# Shaping a minibinder to a DUF1018 helical surface

The site on this DUF1018 domain-containing protein from a Deltaproteobacteria bacterium mixes aromatic and aliphatic side chains with charged ones, most of them basic. A binder has to cover the nonpolar surface while leaving the charges and neighbouring loops with polar partners or water.

Target sequence: MEINNRQKKLIHVLTGALKMPDEDYRGLLRRWFDVDTCLKLNYGQAEVMIQRLRYIAEKTGKWKHSEGNKAKYDDLGDREGFASPRQLRKIEAMWCDVSYQPDQETKLRALNKFIYGFFHVSNIRFLEDWQARKIMRALQEMKEHPATRRRLAI

Starting 70-residue minibinder: NEEEEDEIEISYYVRKFYLEEAAEKLKDKKLSPGEREEVEKEYEELLKEFKEVKKKYEKLEKRRERRRKQ

The two are predicted to dock like this:
Amino acid sequence: MEINNRQKKLIHVLTGALKMPDEDYRGLLRRWFDVDTCLKLNYGQAEVMIQRLRYIAEKTGKWKHSEGNKAKYDDLGDREGFASPRQLRKIEAMWCDVSYQPDQETKLRALNKFIYGFFHVSNIRFLEDWQARKIMRALQEMKEHPATRRRLAI
Amino acid sequence: NEEEEDEIEISYYVRKFYLEEAAEKLKDKKLSPGEREEVEKEYEELLKEFKEVKKKYEKLEKRRERRRKQ
């Protein structure tokens, strides 16, 4: 018996509620059922998947990534066409070099504002690869305006 | 060419961002008169630079619009 539409929807609702990265979702499918997509689950396997996801949601409220050696954004993994975790970390590092804001929270809000002004992308995580490259070029140009940053830091 | 077009676009948005940030800073009631004078000076310099790049950017956007029609 194949997975049905109710089961597919419920799996995606649960993984969304947990804010589970796609890489971790695919990892669970491989580890638990030796498949690479929920479409290859049978009815019984899909029920087990749902039961386990409900347990995690009830016990923890959200997905907790095993954080051992993972750097910021590594939970996003390799997303075709999107900025890589390395690109996103580089953007943040370059922003810290050119930012005049006093604290980390204010710095990150200003970075999101800059990105939004440029591309109407609401969060750094949604940048495509080409957009990330253009942002890095813009940050390099901002590095060449140290007097502006000093005056605005007042 | 595409590299030159990117440079115009980047210059436009970088200067727009700084101009907007300077404008917001001038709304800060806690600025001393000396600090306010420094930010006003920076705003005027940014505005001059922005006006020049804005002309180039608007020409670029008009060329892009014509290409899309043909």

The structures and binding outcomes described here are all computational estimates, with no measurements behind them.

Residues numbered above 70 belong to the target, and the rest to the binder. Initially, the binder's first helix lays Ile10, Tyr13, Val14, Phe17 and Tyr18 across the site, while its second helix meets the target's C-terminal tail. Each round mutates the working design, the best so far, and is compared with it.

## Round 1: I10L/Y18N

Predicted affinity decreases sharply with I10L/Y18N. In the working design, Ile10 rests against target Lys134, Arg137 and Ala138, and Tyr18 covers Met142 and Thr148. The mutant cannot be placed reliably, so it is unclear whether the changed branching or the missing ring matters more.

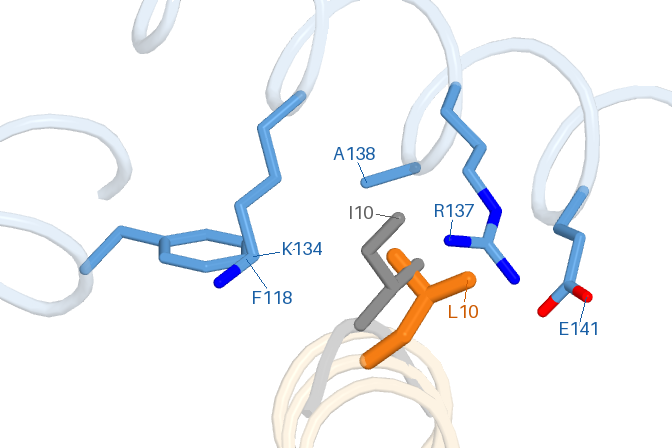
I10L near target Lys134, Arg137 and Ala138, with the old side chain gray, the new one orange and target residues blue. Each close-up shows one of several predicted models, with close polar atoms joined by dashes; a bond that most other predictions lack is treated as absent in the text.

## Round 2: S11T/E35I

S11T/E35I is strongly disfavored by the calculation. Thr11 only grazes target Glu141, as serine does, and Ile35 takes over glutamate's contact with Ile154. These similar contacts leave the drop unexplained.

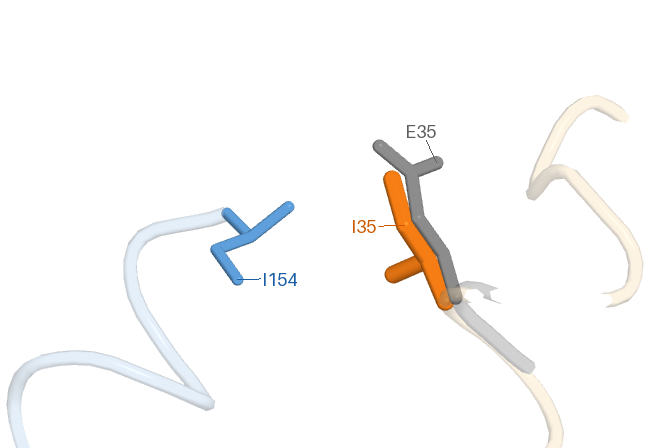
E35I beside target Ile154, with the old binder overlaid on the new pose.

## Round 3: A22F/E45F

With A22F/E45F, predicted binding is essentially unchanged. Ala22 hardly reaches target Leu152, whereas Phe22 lies against Thr148, Arg151 and Leu152. However, Phe45 finds no lasting partner, and both Glu45 and Glu42 lose their salt bridges to Arg151. Added packing may offset lost charge pairing. The pair is not kept.

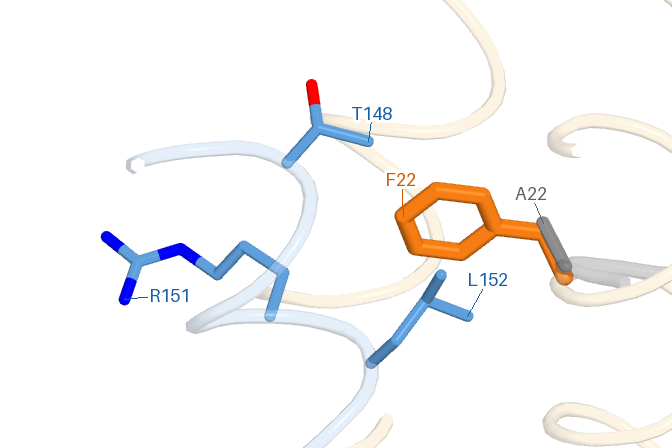
A22F with target Thr148, Arg151 and Leu152.

## Round 4: I10A/F17I

I10A/F17I is computed to be highly unfavorable, and no dependable pose emerges. Alanine shortens the side chain next to target Ala138, while isoleucine removes the ring that meets Trp95, Phe114 and Met142. Together they probably strip away too much nonpolar surface.

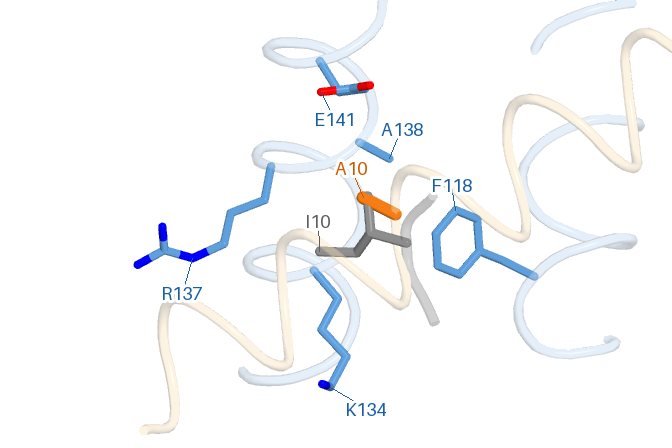
I10A near target Lys134, Arg137 and Ala138.

## Round 5: S11N/Y18Q

Predicted binding is greatly reduced by S11N/Y18Q. Asn11 stays marginal to target Glu141. Gln18 hydrogen-bonds to the His145 backbone but gives up tyrosine's packing on Met142 and Thr148. The binder shifts, and Glu21 loses its salt bridge to Lys113. A flexible amide appears to be a poor substitute for the ring.

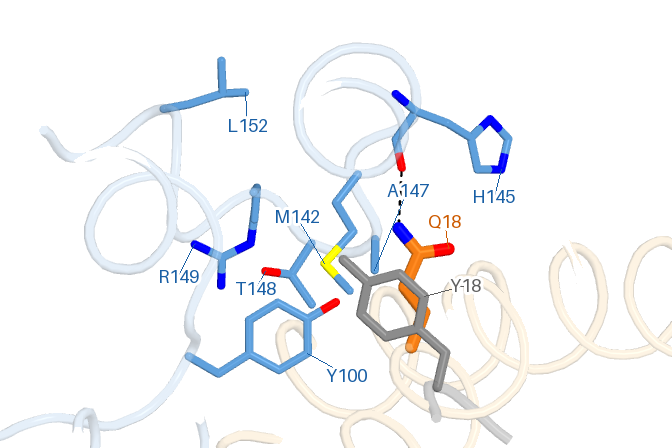
Y18Q among target Met142, His145 and Thr148.

## Round 6: D6G/S11T

The calculation strongly disfavors D6G/S11T. Asp6 pairs with target Lys134 and Arg137, which glycine cannot do, and glycine may also loosen the helix. Thr11 again adds little at Glu141, and Arg15 loses its hydrogen bond to His145.

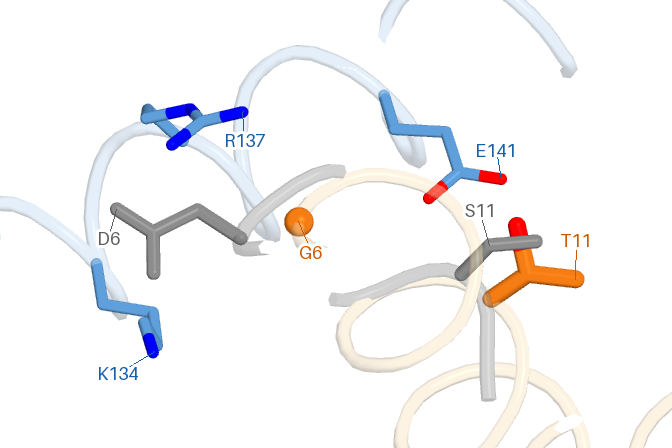
D6G/S11T with target Lys134, Arg137 and Glu141.

## Round 7: D6I/S11N

For D6I/S11N, predicted affinity falls steeply and the binder's placement is uncertain. Isoleucine removes the negative charge facing target Lys134 and Arg137, a plausible cost, although Asn11 near Glu141 could contribute too.

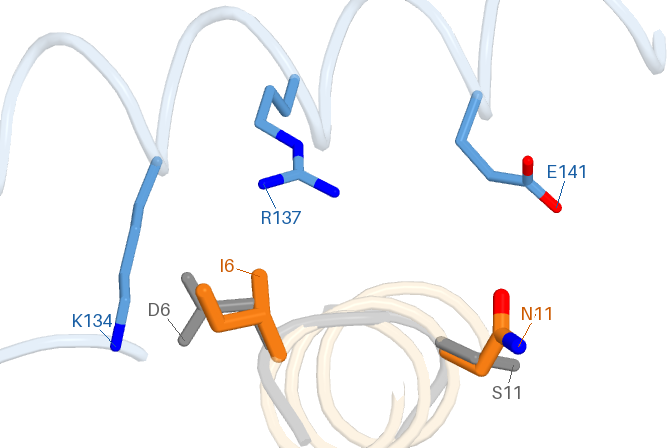
D6I/S11N near target Lys134, Arg137 and Glu141.

## Round 8: D6V/K25R

D6V/K25R also brings a large decrease in predicted affinity, without a reliable pose. Arginine keeps the charge of Lys25, which contacts target Ile154 and hydrogen-bonds to its backbone. Valine discards the Asp6 salt bridges. The recurring losses suggest that position 6 needs its acid, though it is never changed alone.

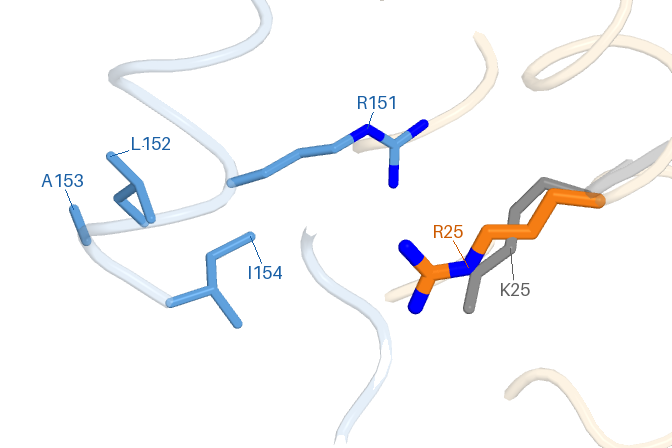
K25R near target Leu152, Ala153 and Ile154.

## Round 9: E7I/S11K

Predicted binding is improved by E7I/S11K, which becomes the working design. Ile7, like the glutamate it replaces, only brushes target Arg137. Lys11 reaches far enough to lie against Glu141, while Ile10 and Val14 also gain contact with Glu141, and Tyr18 with His145. Lysine's length and positive charge may suit this acidic spot better than serine, threonine or asparagine, but no salt bridge appears, and Ile7 may share the credit.

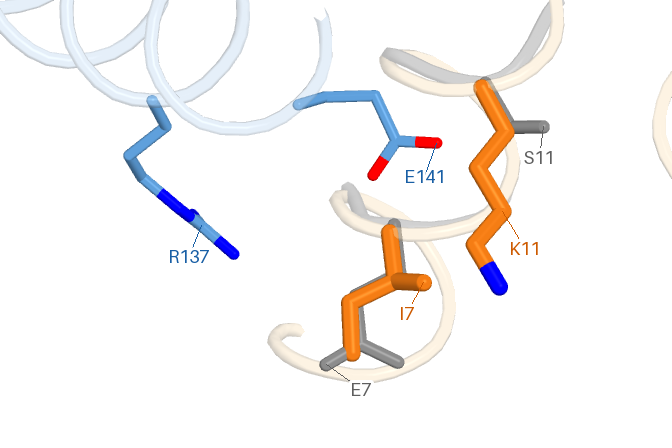
E7I/S11K beside target Arg137 and Glu141.

## Round 10: V14A/E21D

Predicted affinity increases with V14A/E21D, and both mutations are carried forward. Val14 touches target Phe114, Ala138, Glu141 and Met142; alanine keeps only Ala138 and Met142. Glu21 hydrogen-bonds to Tyr100 and pairs with Lys113. The shorter Asp21 instead nestles against Trp95 and the Ser99–Gln101 loop, hydrogen-bonding to Ser99, Gln101 and the Tyr100 backbone.

The binder shifts, bringing Tyr18 onto target Val98 and Phe17 onto Gly117, while Asp6 loses its salt bridge to Arg137. The smaller side chains plausibly let the helix settle against the loop, though their effects cannot be separated.

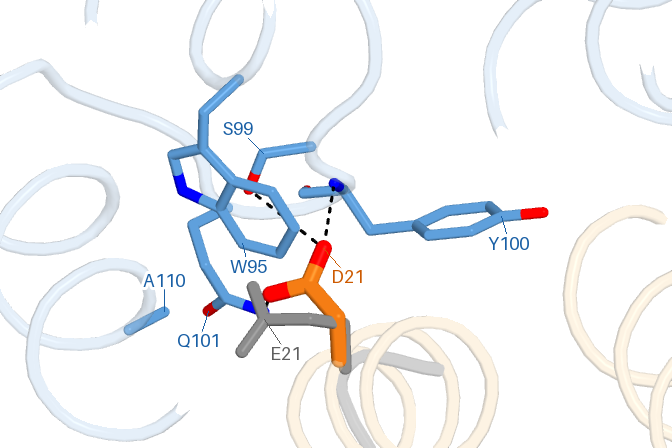
E21D with target Trp95, Ser99, Tyr100 and Gln101, the old binder overlaid on the new pose.

## Round 11: V39R/E42V

V39R/E42V is computed to be very unfavorable and yields no trustworthy pose. In the working design, Val39 and Glu42 both touch target Tyr100, and Glu42 also hydrogen-bonds to it and pairs with Arg151. Removing that acid while adding a positive charge probably suits this basic region poorly.

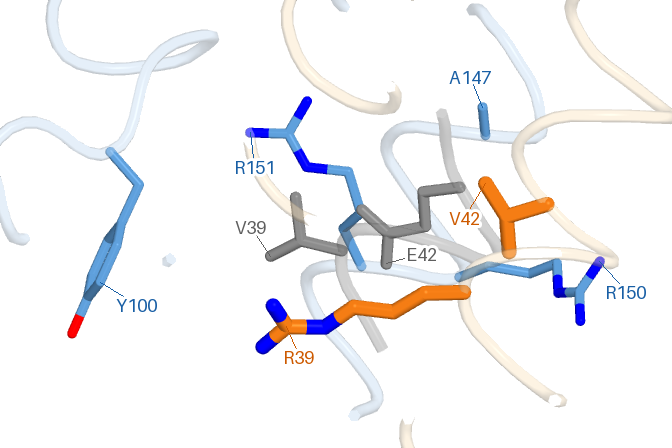
V39R/E42V near target Tyr100, Ala147, Arg150 and Arg151.

## Round 12: I7T/F17L

Predicted binding is reduced with I7T/F17L. Position 7 stays peripheral to target Arg137. Leu17 retains phenylalanine's contacts with Phe114 and Gly117 but trades Lys113 for Phe118, which Glu9 stops touching. A flat ring may fit this surface better, although Thr7 could also be responsible.

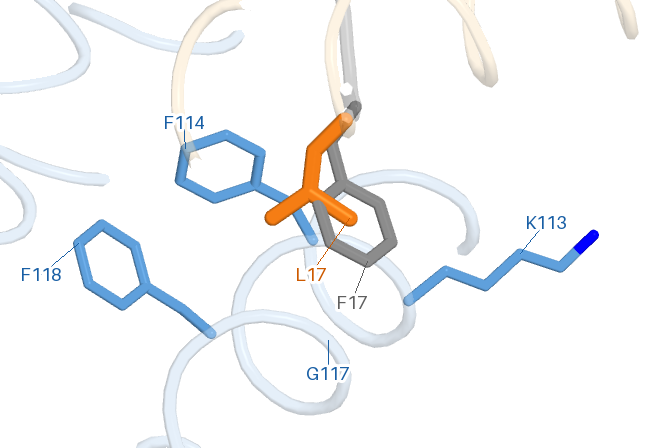
F17L against target Lys113, Phe114, Gly117 and Phe118.

## Round 13: F17Y/E49R

A large drop in predicted affinity follows F17Y/E49R. Tyr17 keeps target Phe114 but leaves Lys113 and Gly117 for Trp95 and Met142. Arg49 loses glutamate's hold on His145. The pose moves, separating Arg15 from Glu141 and Tyr18 from Val98. Either the added hydroxyl or the charge reversal could drive this.

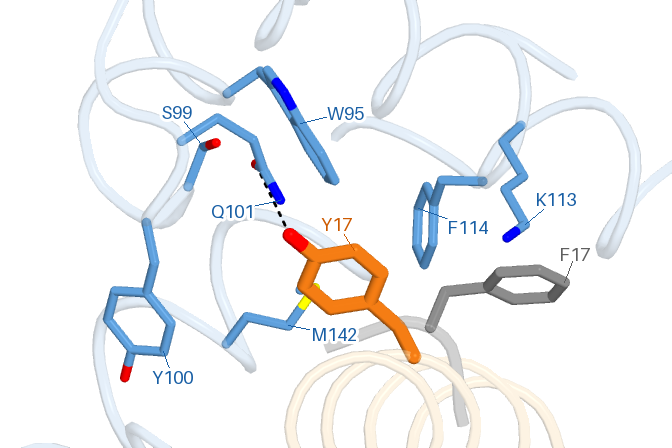
F17Y among target Trp95, Lys113, Phe114 and Met142.

## Round 14: A14I/Y18N

The calculation heavily disfavors A14I/Y18N. Ile14 extends alanine's contacts to target Phe114, Glu141 and Thr148. Asn18 reaches Arg150 and the Thr148 backbone but abandons tyrosine's packing on Val98, Tyr100 and Met142. The binder shifts, and Lys11 and Arg15 lose their packing and salt bridge, respectively, with Glu141. Extra bulk at 14 apparently cannot make up for the ring, and may itself displace the helix.

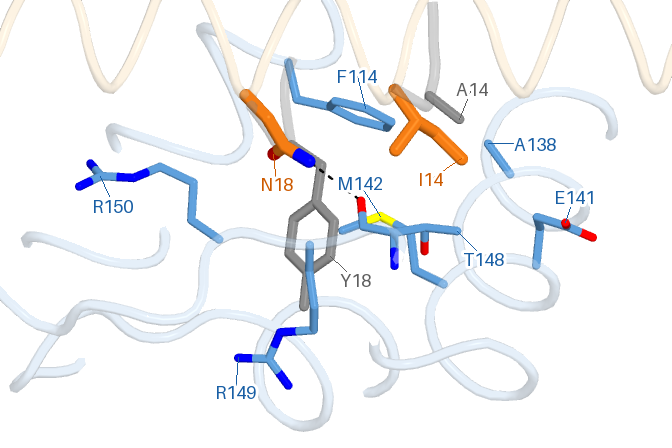
A14I/Y18N with target Phe114, Ala138, Met142, Thr148 and Arg150.

## Round 15: Y18F/E42R

Y18F/E42R substantially reduces predicted binding. Phe18 preserves the packing on target Val98, Tyr100 and Met142, but lacks tyrosine's hydrogen bonds to Thr148, Arg151 and the Val98 backbone. Arg42 still hydrogen-bonds to Tyr100 but cannot form glutamate's salt bridge with Arg151. Packing alone seems insufficient here, whichever polar loss weighs more.

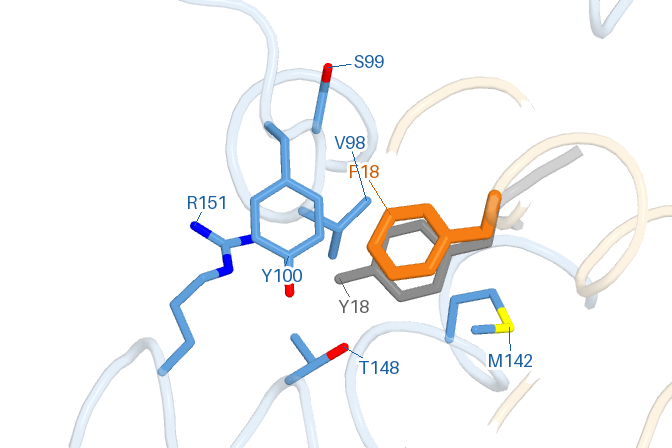
Y18F among target Val98, Tyr100, Met142, Thr148 and Arg151.

## Round 16: Y13F/D21P

Predicted affinity decreases markedly for Y13F/D21P, leaving the pose unresolved. Phe13 retains the kind of ring that meets target Phe118. Proline is the likelier culprit, since it removes the carboxylate that engages the Ser99–Gln101 loop and tends to break helices.

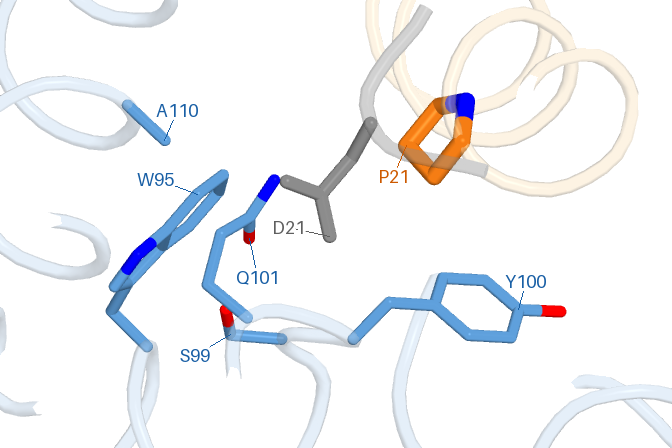
D21P near target Trp95, Ser99, Tyr100 and Gln101.

## Round 17: A14Y/A22F

A14Y/A22F is strongly disfavored by the calculation, with no reliable placement. Ala14 sits against target Ala138 and Met142, and Ala22 against Tyr100, so large rings probably crowd the interface. Phe22 is accommodated in round 3, but that is before the pose shifts.

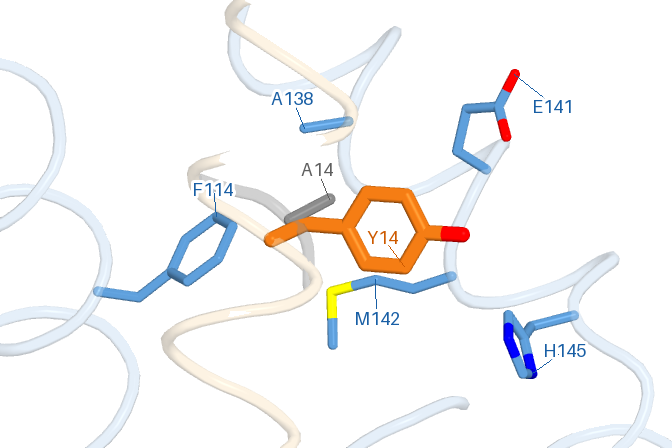
A14Y near target Phe114, Ala138, Glu141 and Met142.

## Round 18: E9Y/L46D

With E9Y/L46D, predicted binding is much reduced. Tyr9 makes no steady contact, forfeiting glutamate's salt bridge to target Lys134 and its packing on Phe118. Asp46 keeps leucine's contact with His145 and adds a hydrogen bond, but Glu3 loses Arg137 and Phe17 loses Lys113. The missing acid at 9 is a plausible cause, though aspartate may also destabilize the second helix.

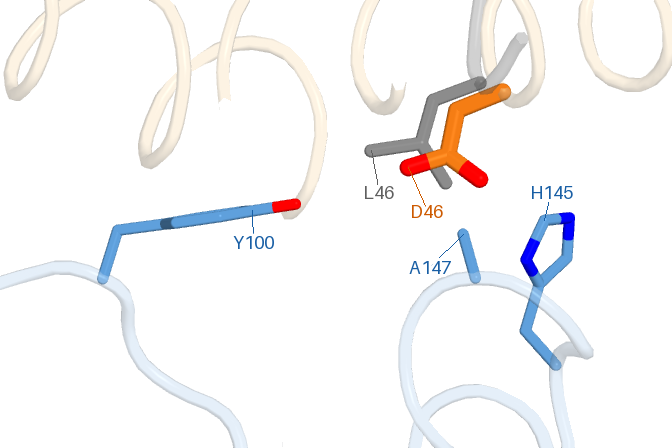
L46D with target Tyr100, His145 and Ala147.

## What the target wants

The best design is the round 10 product, carrying E7I/S11K/V14A/E21D. Its interface is modelled with confidence, and its predicted binding is greatly improved over the start.

Final sequence: NEEEEDIIEIKYYARKFYLEDAAEKLKDKKLSPGEREEVEKEYEELLKEFKEVKKKYEKLEKRRERRRKQ

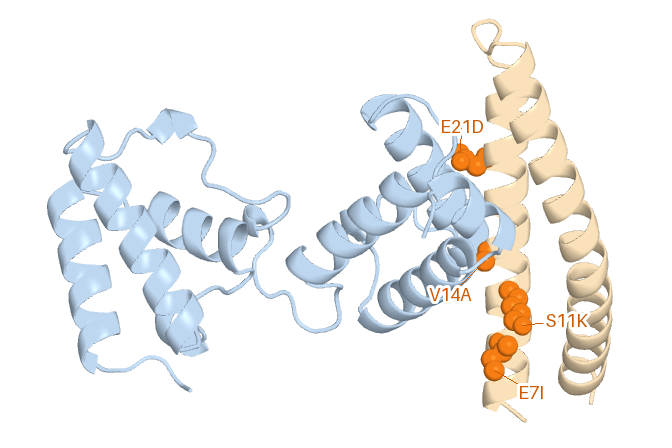
The final complex, with the target pale blue, the binder pale orange and side chains that differ from the start as orange spheres.

Because mutations come in pairs, preferences at single positions are inferences. The predictions favor a first helix with Ile10 against target Ala138, a small residue at 14 beside Met142, and aromatic rings at 13 and 17 over Phe118 and Phe114. Position 18 is best served by tyrosine, which both packs and hydrogen-bonds, and position 21 by a short acid that engages the Ser99–Gln101 loop.

Around this core, the predictions favor complementary charge: binder Asp6 and Glu9 facing target Lys134, Lys11 and Arg15 facing Glu141, and Glu42 facing Arg151, with Glu49 hydrogen-bonding to His145. They argue against neutralizing or reversing those acids, replacing Phe17 or Tyr18, adding bulk at 14, or putting proline at 21.